Engineer: The target is a DUF3006 domain-containing protein from Alkalicoccobacillus: MKKAVLDRFEDHDLAVLLIGENEKEYNVSRSILPKEVKEGSHLFVKLENDIVHSVTLDEEATKATENRIHNKMDKLREMKKMKRRSK

The starting nanobody, numbered sequentially, is: QVQLQESGGGLVQAGGSLRLSCAASGTTLEILIVGWYRQAPGKERELVASIFPDGNAKYADSVKGRFTISRDNAKNTVYLQMNSLKPEDTAVYYCAVGQSPSYRSERYYPYWGQGTQVTVSS

Modelled complex:
């Protein structure tokens, strides 16, 4: 299994995956993707002879990314509240 | 192991028709981009038709309206129906499969058939 990221959805029921450290692009059928995927989802792929045969969601890596974004937004909200307290 | 076998080539008079078949084993054509390429003597291979997982097709301008690509998922086979054949359609025809974003470039297809000869006499 190799690590991948869902980069974007394309026409013809395709999704573009970035696979491996070189982030090589592969057009896979949407039908082999887990239902809950979105752009930026972290994935595990079975890649053999330059063809992706199966895809699963890397839930731990996807949650870690979401938590970093959430924590950044919380810090921005706290900074705005502090500015409003002037007086 | 992925294998592709073309069939259906032969000799035909101009204006005639042929149907090429590309049968696959070791993979499922429904989830792949499948292309038909042809190579005439002394020329580079050119993409003739493509079929995508959603069933949509694209064609080279030189064959548009005359050729039809289709897929039978139950038989794991892709077809190229060639109508109104011209002598300039004479070539070896190859099927190829892959998942490359550059589906028009032959270098991005890891699997190819052996080819089937189509000869159109005037």
């Amino acid at each position: 299994m190799k690590k991948a990221v869902l980069d974007r959805f394309e026409d013809h029921d395709l999704a573009v995956l970035l696979i491996g450290e070189n982030e090589k692009e592969y057009n896979v059928s949407r039908s082999i993707l887990p239902k809950e995927v979105k752009e930026g989802s972290h994935l595990f792929v079975k890649l053999e002879n330059d063809i992706v045969h199966s895809v699963t969601l890397d839930e731990e890596a996807t949650k870690a990314t979401e938590n970093r974004i959430h924590n950044k937004m919380d810090k921005l909200r706290e900074m705005k509240k502090m500015k409003r307290r002037s007086k | 192991q992925v294998q592709l076998q073309e069939s259906g080539g032969g000799l035909v008079q101009a204006g005639g028709s042929l149907r090429l078949s590309c049968a696959a084993s070791g993979t499922t054509l429904e989830i792949l981009i499948v292309g038909w390429y042809r190579q005439a003597p002394g020329k580079e291979r050119e993409l003739v038709a493509s079929i995508f997982p959603d069933g949509n097709a694209k064609y080279a301008d030189s064959v548009k309206g005359r050729f039809t690509i289709s897929r039978d998922n139950a038989k794991n086979t892709v077809y190229l129906q060639m109508n109104s054949l011209k002598p300039e359609d004479t070539a070896v025809y190859y099927c190829a499969v892959g998942q490359s974003p550059s589906y028009r470039s032959e270098r991005y297809y890891p699997y190819w058939g052996q080819g089937t000869q189509v000869t159109v006499s005037s």

Analyst: Every structure and change in binding here is predicted, not measured.

Engineer: The first mutant has S to G at binder position 100, in CDR3, where serine grazes target N27. Does it bind more or less avidly?

Analyst: Far more avidly, the prediction says, so it becomes the parent. G100 makes a backbone hydrogen bond to target N27, and binder D54 gains contact with target D13. Glycine's flexibility probably lets the loop settle against the target's strand.

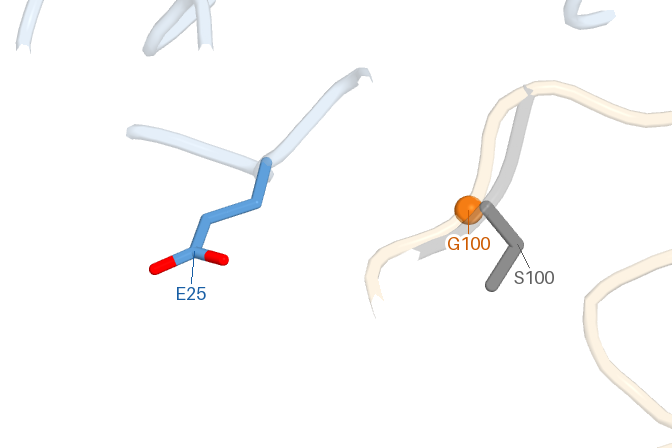
S to G at position 100 near target E25, with old side chains gray, new ones orange and target residues blue. Here and below, any dashes link polar atoms that lie close in one sampled model; the discussion ignores those that don't recur across predictions.

Engineer: Does G to W at position 98, where glycine brushes target I51, give a stronger partner than the parent?

Analyst: No, a much weaker one is predicted. W98 finds no lasting contact. Despite new contacts elsewhere, binder L32 loses target I51 and binder Q99 loses target N27, so the bulky ring probably displaces its neighbours.

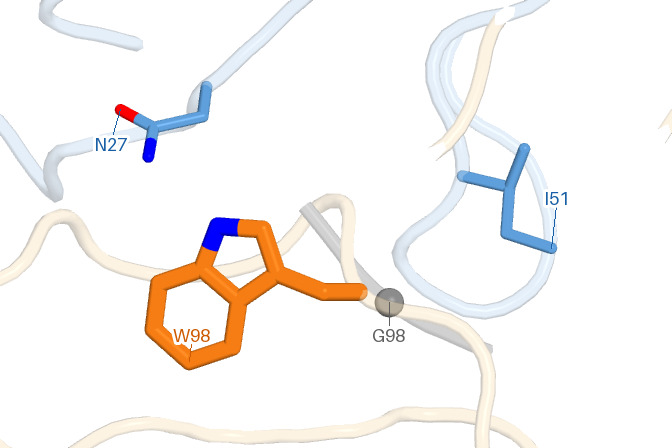
G to W at position 98, with target N27 and I51.

Engineer: In CDR1, L32 rests against target I51. Describe binding with L to D at position 32.

Analyst: It is modelled as far weaker. The binder adopts a different pose, with D32 forming a salt bridge to target K72. A charge likely cannot replace leucine against hydrophobic I51.

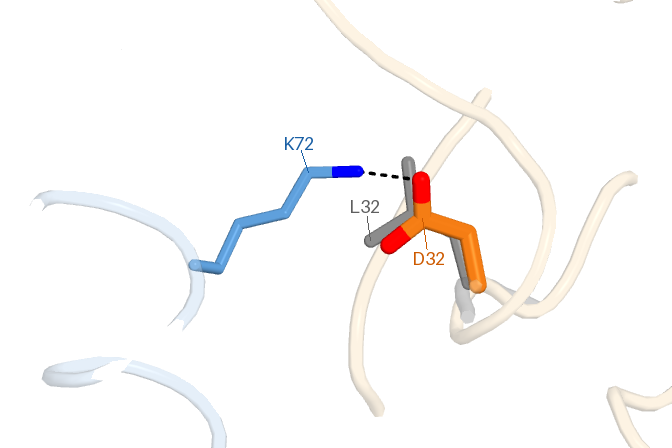
L to D at position 32, with target K72 and the parent overlaid on the mutant's pose.

Engineer: Next come G to S at position 98, beside target I51, and P to H at 101, where proline skims target E25 and N27. More or less avid?

Analyst: Much less, by prediction. H101 hydrogen-bonds to target E25, while S98 holds no stable contact. The contacts don't explain the drop, though losing glycine or proline could reshape the loop.

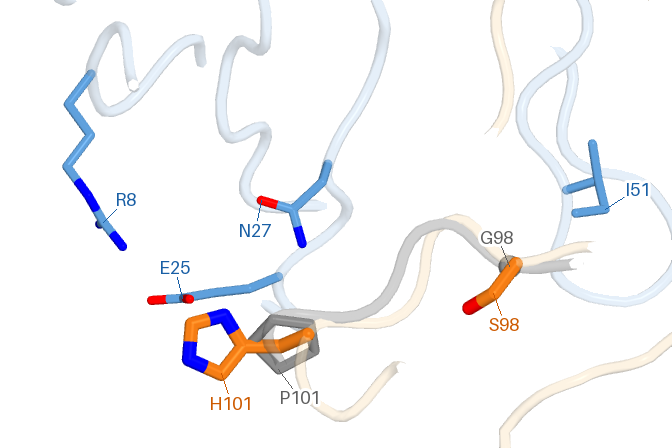
G to S at position 98 and P to H at 101, with target R8, E25, N27 and I51.

Engineer: In CDR2, F52 lies against target H12, while D54 hydrogen-bonds to H12 and touches target D13. Do F to P at position 52 and D to F at 54 make a stronger partner?

Analyst: No, a far weaker one is expected, with no reliable placement on the target. The pair removes both an aromatic ring and a hydrogen-bonding side chain from around H12, and either loss might matter.

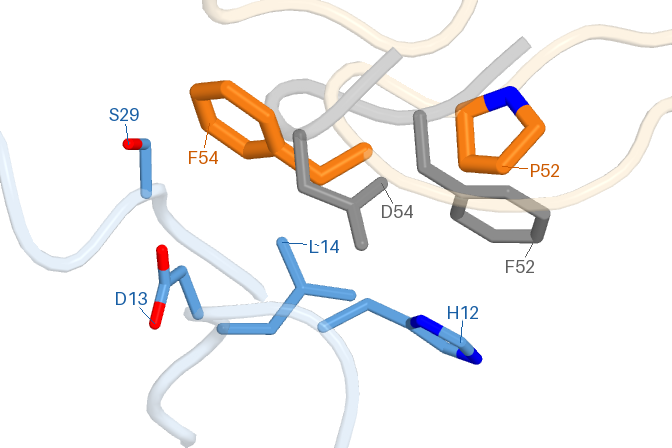
F to P at position 52 and D to F at 54, with target H12, D13, L14 and S29.

Engineer: Q99 and G100 both hydrogen-bond to target N27 through their backbones. Q99 also touches target I51 and V52, and bonds to V52's backbone. How does Q to R at position 99 with G to A at 100 bind?

Analyst: Far more weakly than the parent, as computed, and the pose is uncertain. Arginine may not fit glutamine's site, or alanine may restrict the loop; the two can't be separated here.

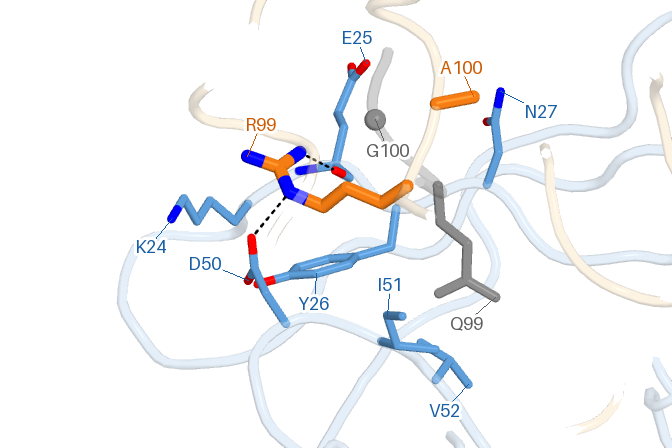
Q to R at position 99 and G to A at 100, with target Y26, N27, I51 and V52.

Engineer: P53 sits against target L14 and S29. Y111, in CDR3, touches target I51 and hydrogen-bonds to target N49. Is P to Q at position 53 with Y to F at 111 more or less avid?

Analyst: Much less, the model suggests, and no dependable pose emerges. Glutamine gives up proline's rigid, nonpolar ring and phenylalanine lacks the hydroxyl, so either could contribute.

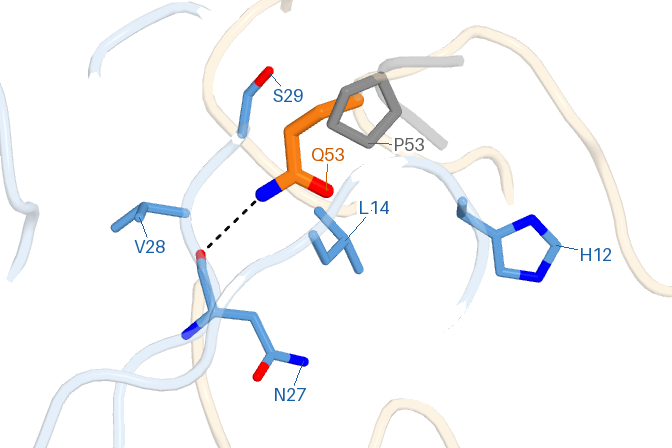
P to Q at position 53, with target H12, L14 and S29.

Engineer: Take G to A at position 100, by target N27, with Y to R at 111, by target N49 and I51. A stronger partner?

Analyst: No, predicted binding falls sharply. A100 keeps the backbone bond. R111 still touches N49 but loses the hydrogen bond and I51, and binder L32 loses I51 too. Uncovering that hydrophobic residue is a plausible cause, though alanine may share the blame.

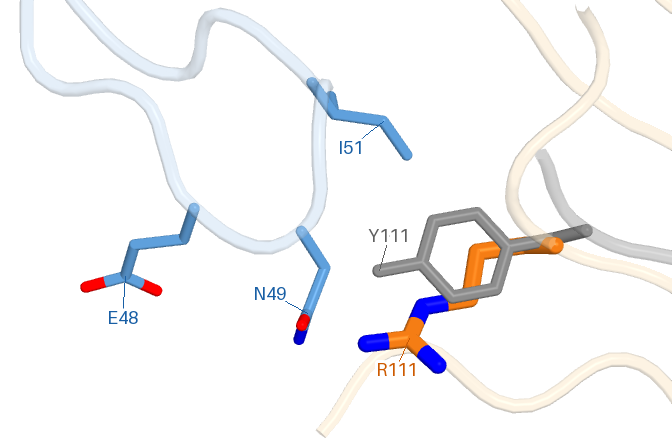
Y to R at position 111, with target E48, N49 and I51.

Engineer: Describe P to E at position 53, facing target L14 and S29, with G to Y at 100, facing target N27.

Analyst: It is expected to bind far more weakly, with no trustworthy pose. A charge beside L14 could be costly, as could a large ring where the backbone approaches N27.

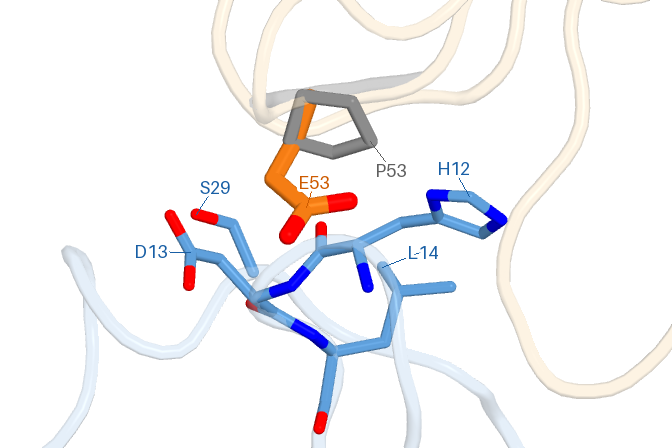
P to E at position 53, overlaid on the parent's pose, with target H12, D13, L14 and S29.

Engineer: F52 contacts target H12. After F to Y at position 52, is binding more or less avid?

Analyst: Less avid, in the prediction. Y52 keeps H12 and reaches target L14, but binder D54 loses target D13. The added hydroxyl may nudge CDR2 out of place.

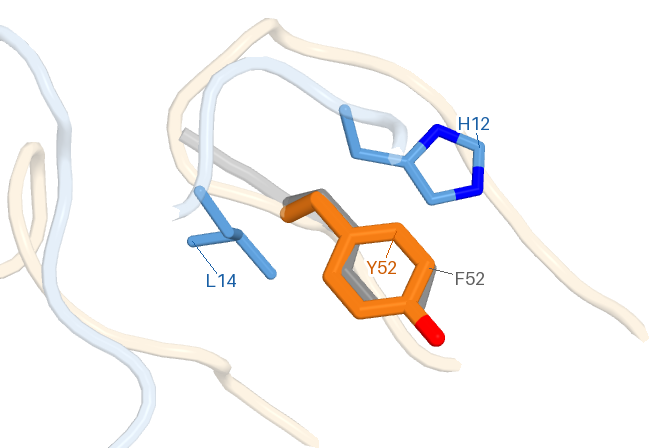
F to Y at position 52, with target H12 and L14.

Engineer: I31, in CDR1, lies on target S29 and I32, and K58, in CDR2, grazes target H12. Do I to Y at position 31 and K to Q at 58 give a stronger partner?

Analyst: Yes, a stronger one is predicted, and it becomes the parent. Y31 keeps both contacts and adds target S31, while Q58 has no persistent contact. The ring may cover the short helix better, although its effect isn't isolated.

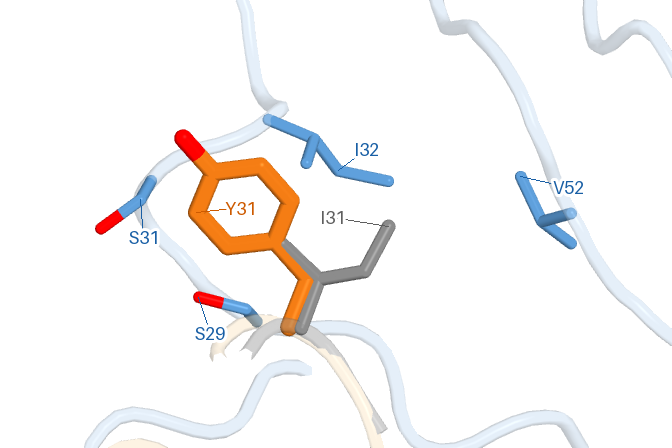
I to Y at position 31, with target S29, S31, I32 and V52.

Engineer: Now Q returns to K at position 58, alongside S to D at 102 in CDR3. Neither old residue holds on to the target. How does this bind?

Analyst: More tightly, as modelled, so both replacements carry forward. K58 brushes target H12 again, and D102 makes no lasting contact. That leaves the gain unexplained, and neither replacement can claim it alone.

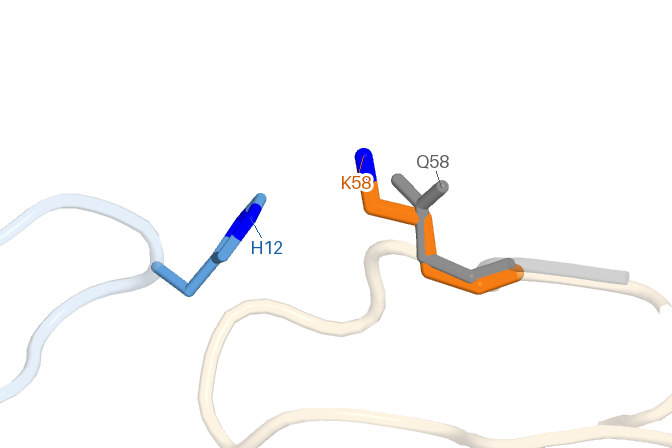
Q to K at position 58, with target H12.

Engineer: Y111 touches target I51 and hydrogen-bonds to target N49. With only Y to F at position 111, is binding more or less avid?

Analyst: Apparently neither; predicted binding looks unchanged, and the parent stays. F111 touches both residues without the hydrogen bond, and binder P110 loses N49. The ring seems to matter more than the hydroxyl, which casts suspicion on glutamine at 53 in the earlier pair.

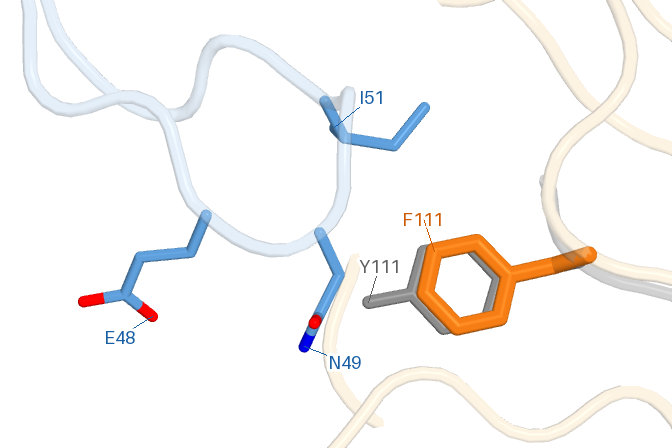
Y to F at position 111, with target E48, N49 and I51.

Engineer: N56, in CDR2, touches target H12, and V97, in CDR3, skims target I51. Do N to Y at position 56 and V to L at 97 make a stronger partner?

Analyst: No, the computed partner is weaker. Y56 keeps H12 and L97 rests more fully on I51, so the contacts offer no clear reason.

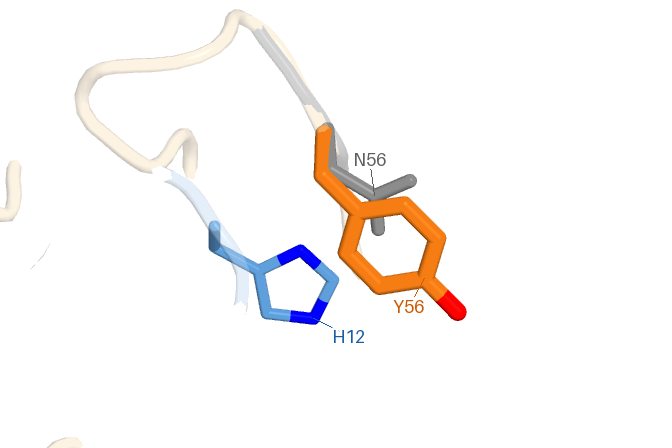
N to Y at position 56, with target H12.

Engineer: Y31 covers target S29, S31 and I32, and P110, in CDR3, covers target N49, D50 and I51. Describe Y to T at position 31 with P to F at 110.

Analyst: Predicted binding is far weaker. T31 loses S31, and F110 keeps only D50. Both sites lose coverage, so both may contribute.

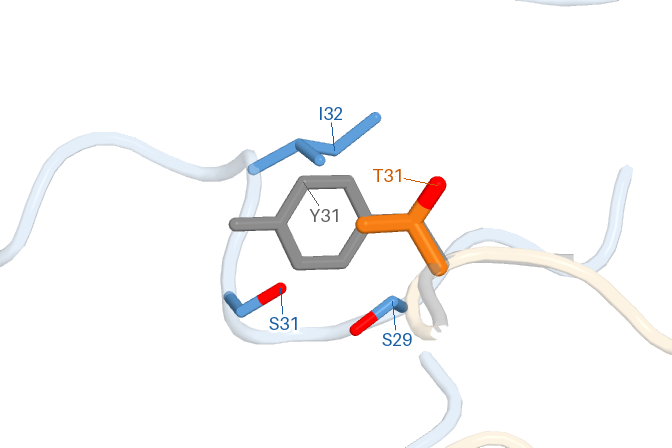
Y to T at position 31, with target S29, S31 and I32.

Engineer: And P to H at position 110 alone, replacing the proline against target N49, D50 and I51? More or less avid?

Analyst: Less avid, by prediction. H110 hydrogen-bonds to D50 and, through backbone, to N49, but leaves I51. The polar gains probably don't repay the loss of proline's nonpolar contact and rigidity.

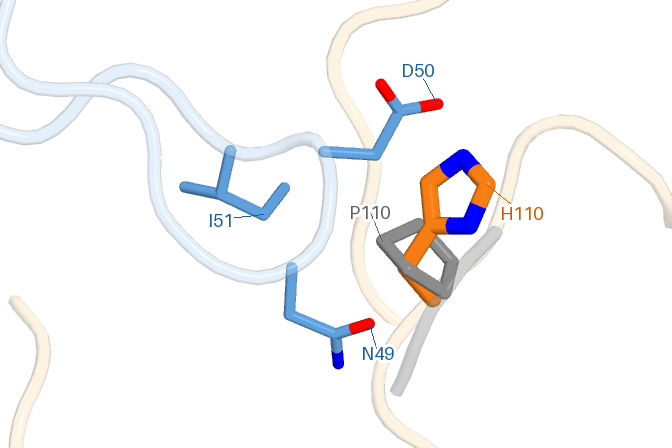
P to H at position 110, with target N49, D50 and I51.

Engineer: Which design is best overall?

Analyst: The one with I to Y at position 31, S to G at 100 and S to D at 102. It has a confident modelled interface and is predicted to bind far better than the start: QVQLQESGGGLVQAGGSLRLSCAASGTTLEYLIVGWYRQAPGKERELVASIFPDGNAKYADSVKGRFTISRDNAKNTVYLQMNSLKPEDTAVYYCAVGQGPDYRSERYYPYWGQGTQVTVSS

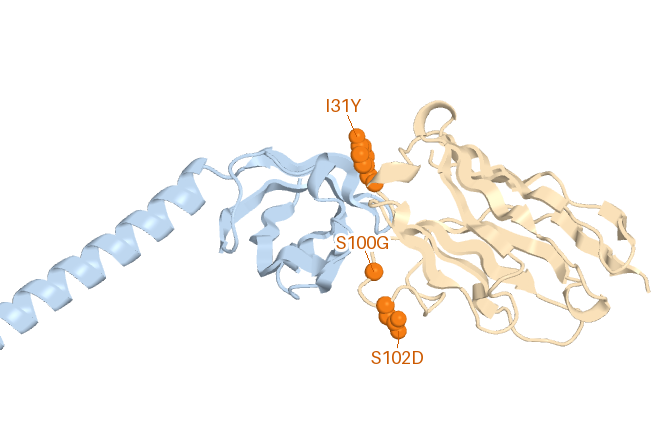
The final complex, with the target pale blue, the binder pale orange and side chains that differ from the start as orange spheres.

Engineer: What does this target want from a binder?

Analyst: The predictions favor a CDR3 backbone lying against target N27, with Q99 also reaching target V52, and glycines at 98 and 100. They favor nonpolar cover for target I51 from binder L32, P110 and an aromatic ring at 111, either tyrosine or phenylalanine. Around target H12 and L14, they favor binder F52, a compact P53, a hydrogen-bonding D54 and N56. Tyrosine at 31 appears to suit the target's short helix, though it only ever changes alongside another position.

They disfavor bulk at 98, charge facing I51, a hydroxyl on the ring at 52 and, less certainly, polar replacements for P53. Above all, they warn against trading the cover on I51 for new polar contacts.